The target is a T9SS type A sorting domain-containing protein from Bacteroidota.

Target sequence: MKRLLLIVFIALFSTVSEAQTRPLPLTGAQSSIVRFYPNPATSVINFDFQKDYEKGYSIQIFNAILGRKMYEQANMPERMNVNLSEFSRGIYIYQLRDKSGRMVESGKFQVAK

Starting minibinder sequence: MVEEILERMKEAVRNGEKSFRKIYGGYTFVMHRQEGTIFLILKTPDDAYFFDFDEEKKEEKLEKFIEFVREKFRNQ

Predicted structure:
């Protein structure tokens, strides 16, 4: 009994990847907090929260290669769009932060003009 | 040559450099810092891959990026 409890305790603290204790969906499950479209984008890209929207999220968008911040928005609405007229063709990274300032998601999209 | 670029990127991250960029054989290796966040990017001819992380996590995330790049070139 005590040895079993110790093994379970160590597994919980040391390795999440080693413990295959929960089945995880392999298909169809989305882990993204926002969805974005279109991708590639030309004039506008939309960001829509999928579930559990709350106030206080912020987003920043960077040109991936140049490292230039192109856009930021505090207090995101549940659905928003970003005008891309100032964005050149290329690859961009978005970063989503929660109300405590922690980065909770990032992703990439292309601008194809 | 890729290992030399990876060593140079590690130095750039560890030495607090603001940016690093190297082009080799159609591949682009990028590091830049923005407001306490470090970005590591590998651009291949057909895609781009990135890791972003805070300074305090740089050693763990740097090693993960290095292994990712090695895997990419191993599968060439």
């Amino acid at each position: 009994m005590k040895r079993l409890l110790l093994i379970v305790f160590i597994a919980l603290f040391s390795t999440v990847s080693e413990a295959q204790t929960r089945p995880l969906p392999l298909t169809g499950a989305q882990s993204s907090i926002v969805r974005f479209y279109p991708n590639p984008a030309t004039s506008v890209i939309n960001f829509d929260f999928q579930k559990d929207y709350e106030k206080g999220y912020s987003i920043q968008i960077f040109n991936a290669i140049l490292g230039r911040k192109m856009y930021e928005q505090a207090n995101m609405p549940e659905r928003m769009n970003v005008n891309l007229s100032e964005f050149s063709r290329g690859i961009y990274i978005y970063q989503l932060r929660d109300k405590s300032g922690r980065m909770v998601e990032s992703g990439k999209f292309q601008v194809a003009k | 040559m890729v290992e030399e670029i990876l060593e140079r990127m590690k130095e750039a991250v560890r030495n607090g450099e603001k940016s690093f960029r190297k082009i080799y054989g159609g591949y682009t290796f990028v590091m830049h810092r923005q407001e306490g966040t470090i970005f590591l990017i590998l651009k291949t001819p057909d895609d781009a891959y990135f890791f972003d992380f805070d300074e305090e996590k740089k050693e763990e995330k740097l090693e993960k990026f290095i292994e990712f790049v090695r895997e990419k070139f191993r599968n060439q």

All structures and binding outcomes described here come from computation rather than experiment.

The first design changes F to Y at position 50, in binder strand 4, where the phenylalanine lies against target I93, G107 and K108. Predicted binding is far stronger, and this becomes the parent sequence. As the binder shifts, tyrosine keeps those contacts and hydrogen-bonds to target S106 and the backbone of S106 and G107, which plausibly explains the gain in this background.

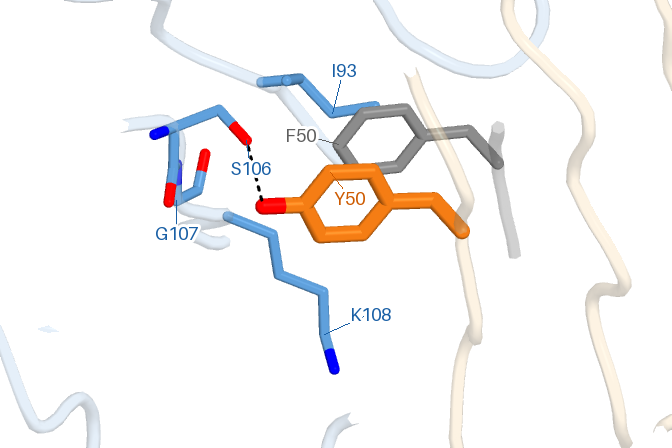
F to Y at position 50, with the old side chain gray, the new one orange, and target I93, S106, G107 and K108 blue. Each close-up shows one of several predicted models, with close polar atoms joined by dashes; the description keeps to bonds found in a majority of the models.

In strand 3, T to S at position 37 replaces a threonine hydrogen-bonded to target R97. The design comes out ahead in the prediction and is carried forward. Serine bonds to both Q95 and R97 of the target, and binder D54 gains a salt bridge to R97, although some packing is lost elsewhere. Removing the methyl group may let the hydroxyl fit this polar patch better.

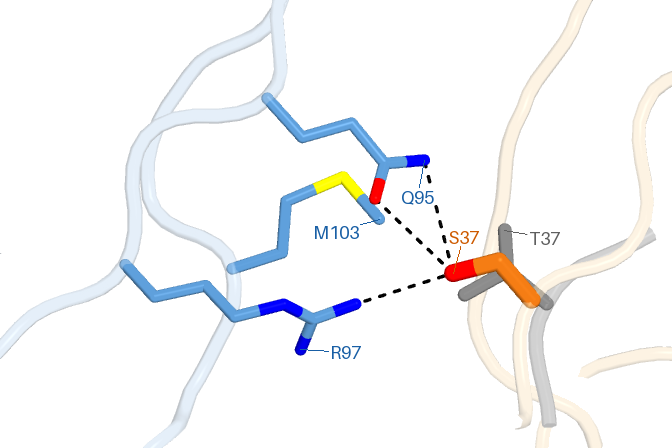
T to S at position 37, near target Q95, R97 and M103.

Y to W at position 50 enlarges the ring that covers target I93, G107 and K108 and bonds to S106 and the adjacent backbone. Predicted binding is weaker, so tyrosine stays. Tryptophan retains the packing and the bond to S106 but lacks the backbone hydrogen bonds, which may matter in this parent sequence.

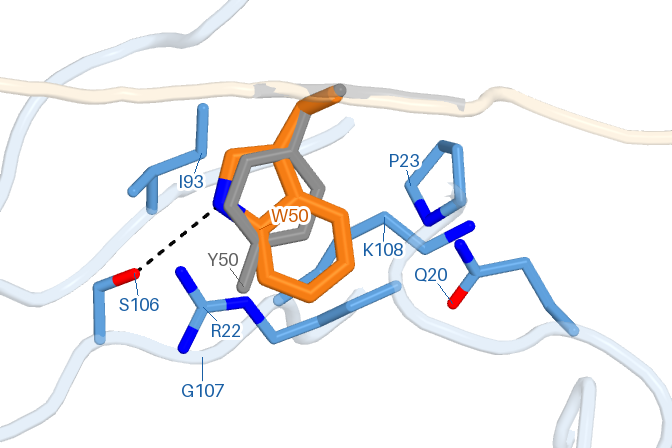
Y to W at position 50, overlaid near target I93, S106, G107 and K108.

In strand 2, H to F at position 32 replaces a histidine that touches target I65, L66 and G67 and hydrogen-bonds to the I65 backbone. The result is superior by the score and becomes the parent sequence. Phenylalanine settles against target F62, A64 and G67, and the repositioned binder gains packing through E35 and A48. This largely nonpolar patch appears to suit a hydrophobic ring.

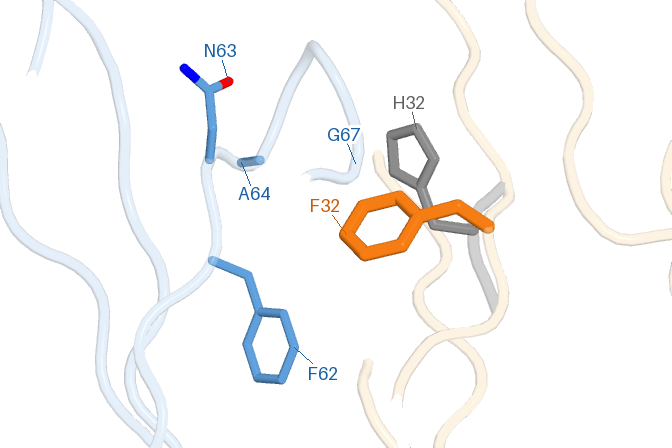
H to F at position 32, overlaid near target F62, A64 and G67.

F to I at position 32 exchanges that ring, lying on target F62, A64 and G67, for a branched aliphatic chain. The replacement is predicted to be strongly deleterious and is dropped. No reliable complex is obtained, so new contacts cannot be assigned, but hydrophobicity alone seems insufficient here.

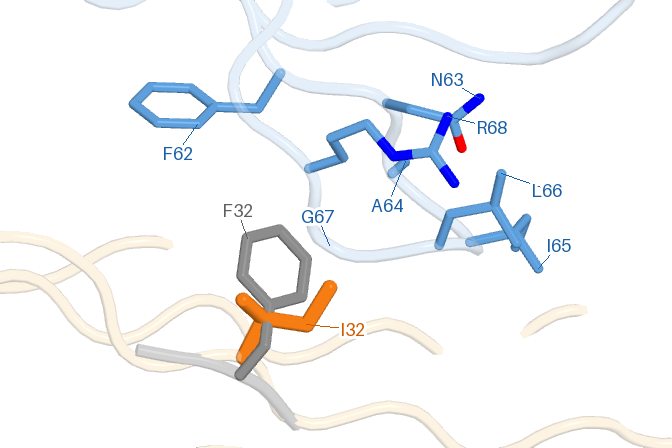
F to I at position 32, placed on the parent complex near target F62, A64 and G67.

In strand 4, D to I at position 52 removes an aspartate that hydrogen-bonds to target Q95 and S106 and touches M103. The effect is predicted to be neutral, and the parent sequence stands. Isoleucine keeps only the M103 contact, while target R97 trades its salt bridge with binder D54 for a bond to the E35 backbone. The aspartate's hydrogen bonds appear dispensable.

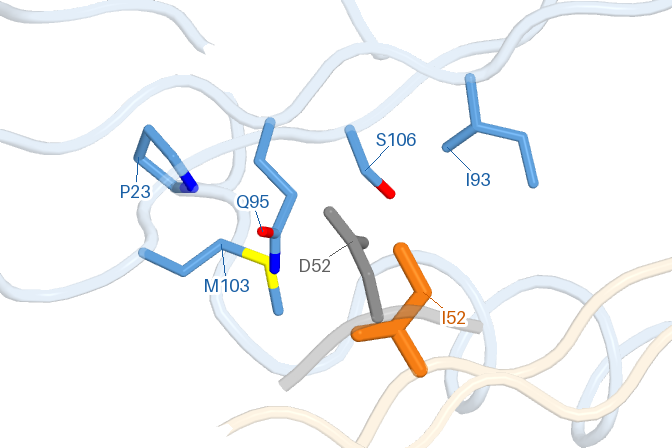
D to I at position 52, near target Q95, M103 and S106.

F to V at position 39 shortens a strand 3 side chain that rests on target F62, I93 and Q95. This design falls far behind in the prediction and is set aside. Valine only grazes I93 and Q95, and binder Q34 and E35 lose contacts as the chains rearrange. The ring probably fills space that valine cannot reach.

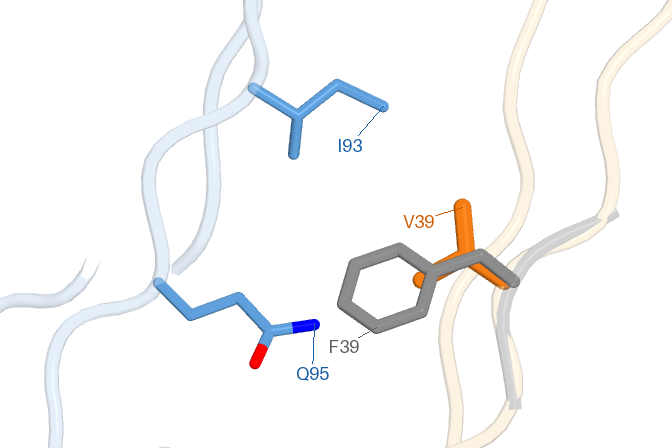
F to V at position 39, overlaid near target I93 and Q95.

Y to F at position 50 removes the hydroxyl from a residue that covers target I93, G107 and K108 and bonds to S106 and the G107 backbone. Predicted binding is essentially unchanged, and tyrosine is retained. Phenylalanine preserves the packing without the hydrogen bonds. Given the large difference between these residues earlier, the hydroxyl's value seems to depend on the surrounding interface.

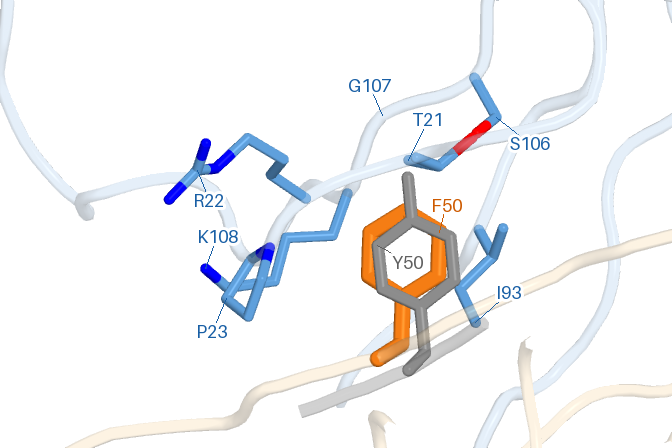
Y to F at position 50, near target I93, S106, G107 and K108.

F to L at position 53 alters a strand 4 residue that only brushes target M103. The design is far inferior by the score and is not kept. Leucine makes no consistent target contact, and binder Q34 and E35 lose interactions. The residue's own contacts do not explain so large an effect; the phenylalanine may support the binder's fold.

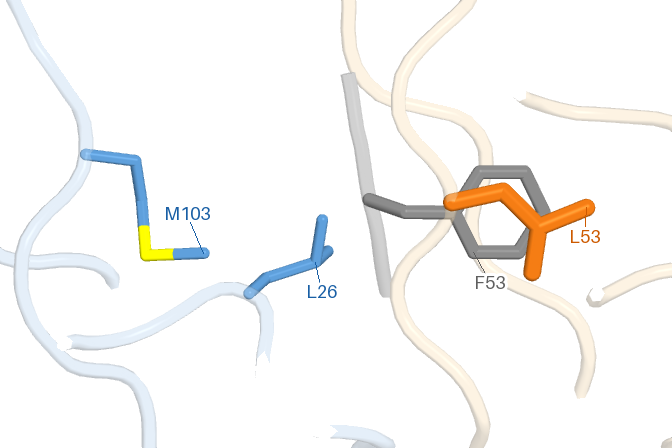
F to L at position 53, near target L26 and M103.

In helix 2, K to Y at position 72 replaces a lysine with no persistent target contact. The design comes out level in the prediction, leaving the parent sequence in place. Tyrosine also fails to engage the target, which probably accounts for the tolerance.

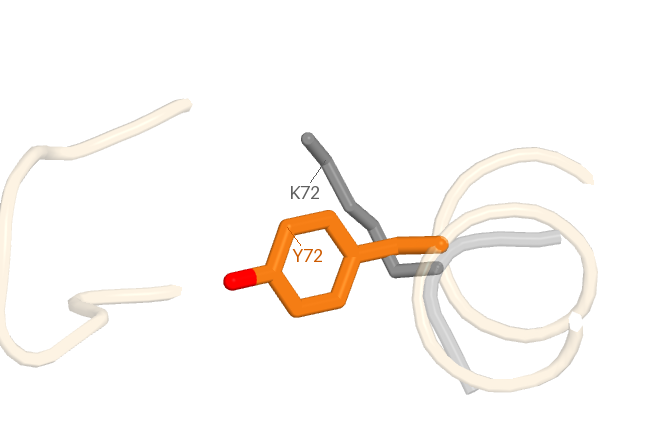
K to Y at position 72, overlaid, with no target residue close enough to draw.

F to H at position 39 puts a smaller, polar ring where phenylalanine meets target F62, I93 and Q95. This is predicted to destabilize the complex severely, and phenylalanine stays. The variant cannot be placed with confidence. Together with the valine result, this suggests a need for both bulk and hydrophobicity.

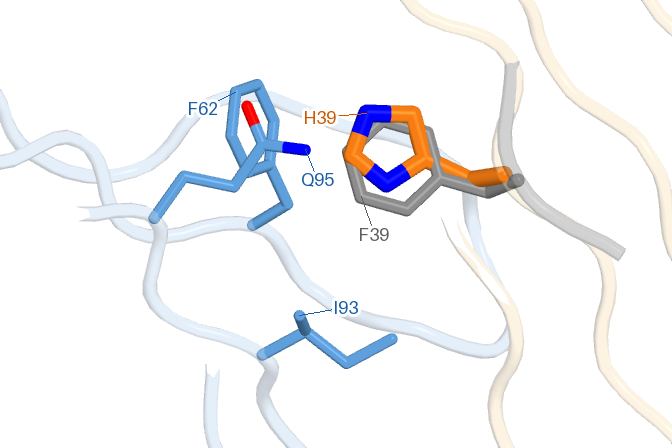
F to H at position 39, placed on the parent complex near target F62, I93 and Q95.

E to Q at position 35 neutralizes a loop glutamate that hydrogen-bonds to target Q60, touches F62 and forms a salt bridge with K69, close to the like-charged E72. Predicted binding is about the same, so glutamate remains. Glutamine lies against Q60, F62 and K69, and its backbone bonds to target R97. Lost attraction and relieved repulsion may roughly cancel.

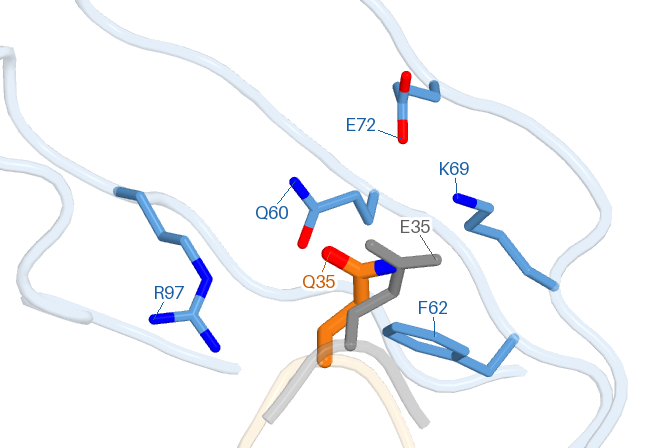
E to Q at position 35, near target Q60, F62, K69 and E72.

In strand 4, A to F at position 48 enlarges an alanine that touches target I91 and bonds through its backbone to K108. Predicted binding is much weaker, and the replacement is discarded. No dependable arrangement emerges, possibly because a ring cannot fit where the binder backbone approaches the target so closely.

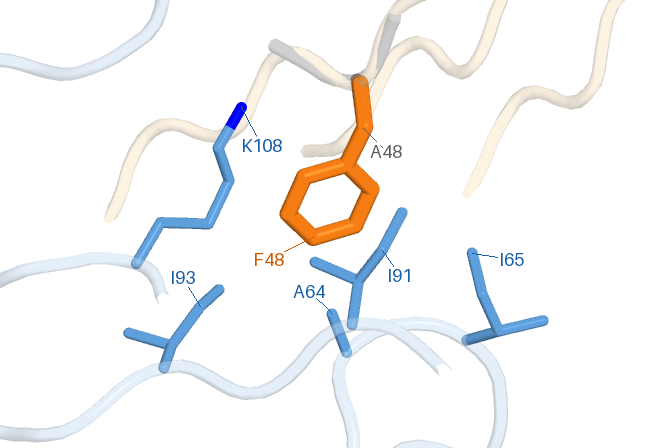
A to F at position 48, placed on the parent complex near target I91, I93 and K108.

D to Y at position 52 introduces a ring where aspartate contacts target Q95, M103 and S106. The design comes out far behind in the prediction and is dropped. It yields no trustworthy binding geometry. Since isoleucine is tolerated, the size and rigidity of tyrosine are likelier causes than the loss of charge.

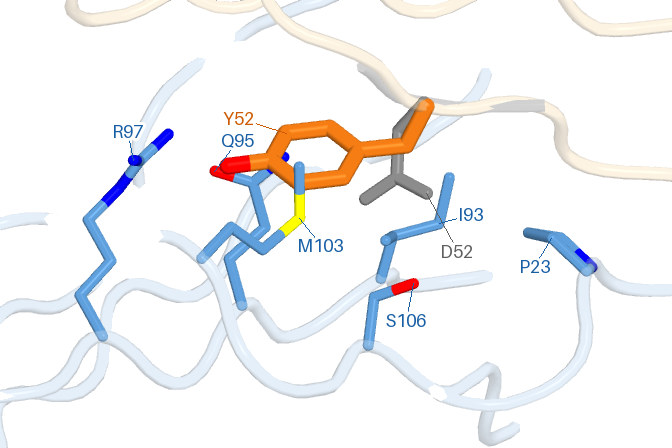
D to Y at position 52, placed on the parent complex near target Q95, M103 and S106.

Y to K at position 50 substitutes a flexible cation for the ring that spans target I93, G107 and K108 and bonds to S106. The replacement is predicted to be highly deleterious and is rejected. Its contacts cannot be modelled reliably, but lysine offers no flat packing surface and may be repelled by target K108.

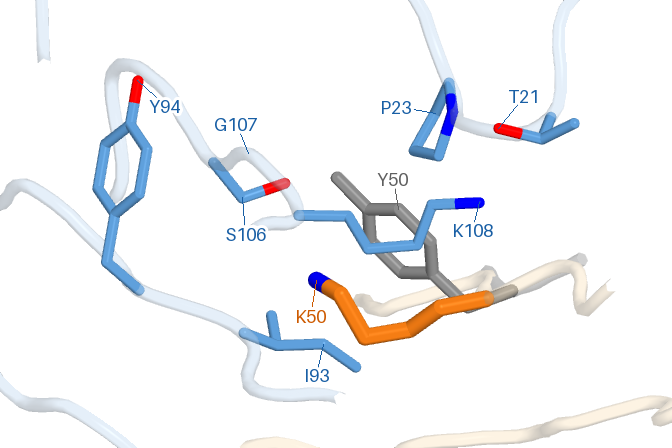
Y to K at position 50, placed on the parent complex near target I93, G107 and K108.

F to K at position 32 brings a charge to the site where phenylalanine meets target F62, A64 and G67. By the score, the design is greatly inferior to the parent sequence, which is kept. The binder's placement becomes uncertain, perhaps because the ring is lost and the nonpolar patch poorly accommodates a charge.

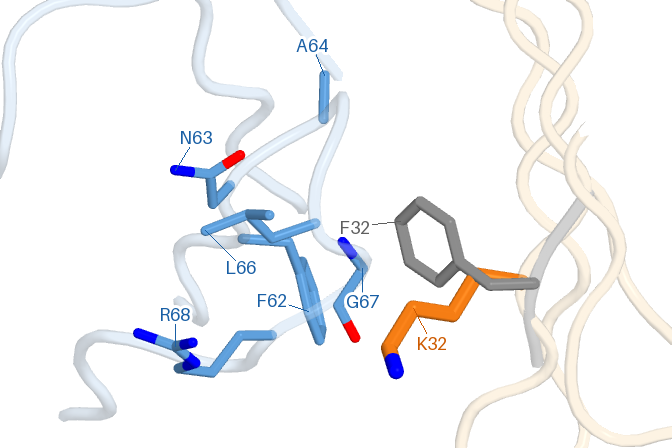
F to K at position 32, placed on the parent complex near target F62, A64 and G67.

D to L at position 52 places an aliphatic chain where aspartate bonds to target Q95 and S106 beside M103. The replacement is predicted to be neutral and is not adopted. Leucine rests against Q95 and M103, and target R97 again switches from binder D54 to the E35 backbone. These contacts may offset the lost polar interactions.

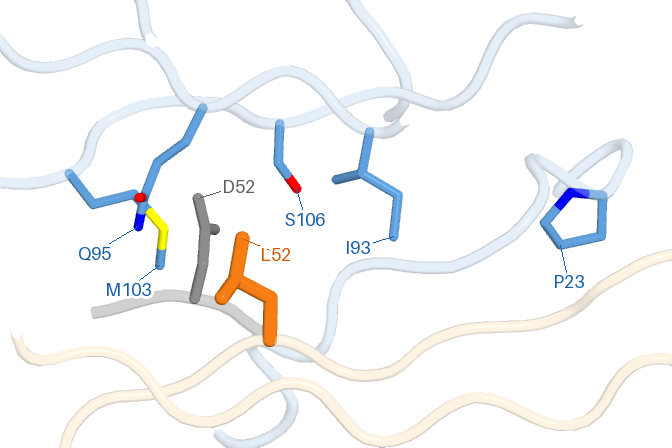
D to L at position 52, near target Q95, M103 and S106.

In strand 4, D to M at position 54 removes the carboxylate paired with target R97. Predicted binding hardly changes, and aspartate is retained. Methionine makes only glancing contact with R97, which now bonds to the backbone of binder E35, possibly compensating for the salt bridge.

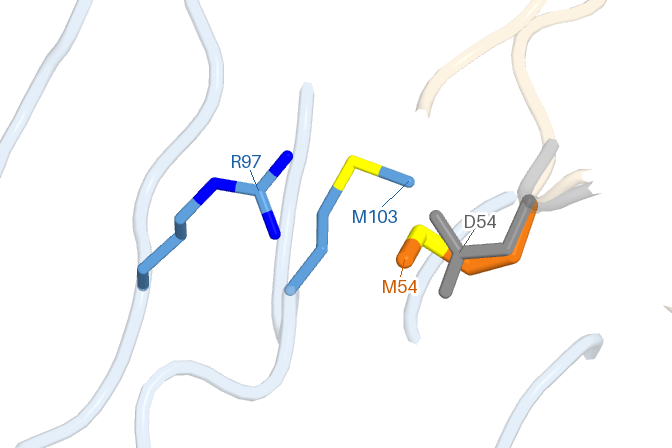
D to M at position 54, overlaid near target R97 and M103.

Y to W at position 50, now in a binder carrying F32, again replaces the tyrosine that contacts target I93, S106, G107 and K108. This design is comparable by the score, and tyrosine stays. Tryptophan keeps the packing and the S106 bond and also reaches target T21, while binder I41 meets target A64. The extra packing may explain why the earlier penalty is absent.

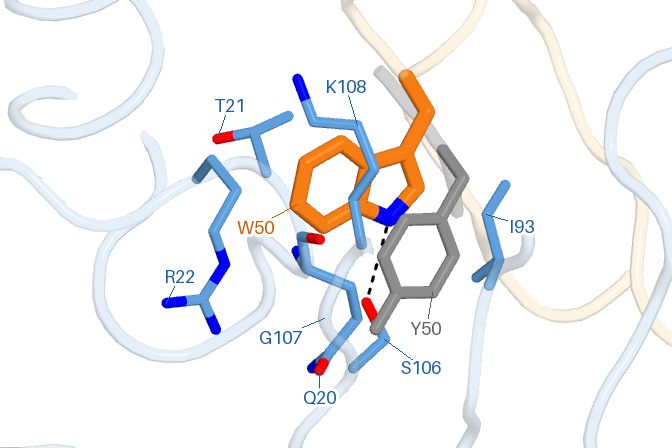
Y to W at position 50, near target T21, I93, S106, G107 and K108.

The best design overall combines H to F at position 32, T to S at position 37 and F to Y at position 50. Its interface is modelled with confidence, and its predicted binding is far stronger than that of the starting sequence.

Final sequence: MVEEILERMKEAVRNGEKSFRKIYGGYTFVMFRQEGSIFLILKTPDDAYYFDFDEEKKEEKLEKFIEFVREKFRNQ

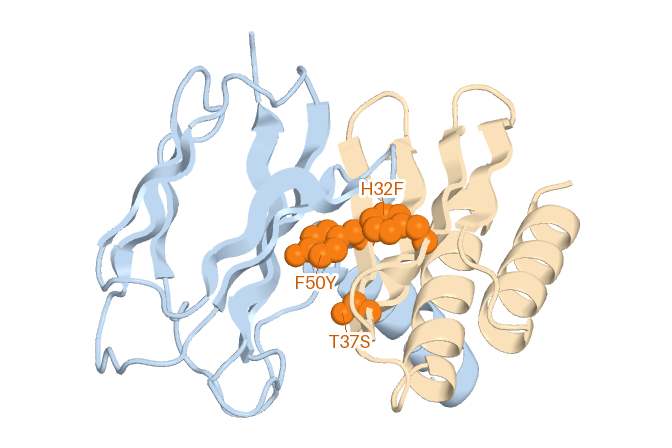
The final complex, with the target pale blue, the binder pale orange and side chains that differ from the start as orange spheres.

The predictions favor a binder whose strands present aromatic rings to the target's exposed hydrophobic surface. Phenylalanine is preferred at position 32, against target F62, A64 and G67, and at position 39, against F62, I93 and Q95. Position 50 calls for a ring over target I93, G107 and K108: tyrosine is the most consistent choice, although phenylalanine and tryptophan match it in the final background. Small residues suit the neighboring sites, with serine at position 37 bonding to target Q95 and R97 and alanine at position 48 beside I91.

The binder's negative charges at positions 35, 52 and 54 appear individually replaceable, and position 52 accepts isoleucine or leucine. The predictions argue against lysine at position 32 or 50, isoleucine or histidine at 32, valine or histidine at 39, and large rings at 48 or 52. They also favor keeping binder F53, even though it scarcely contacts the target.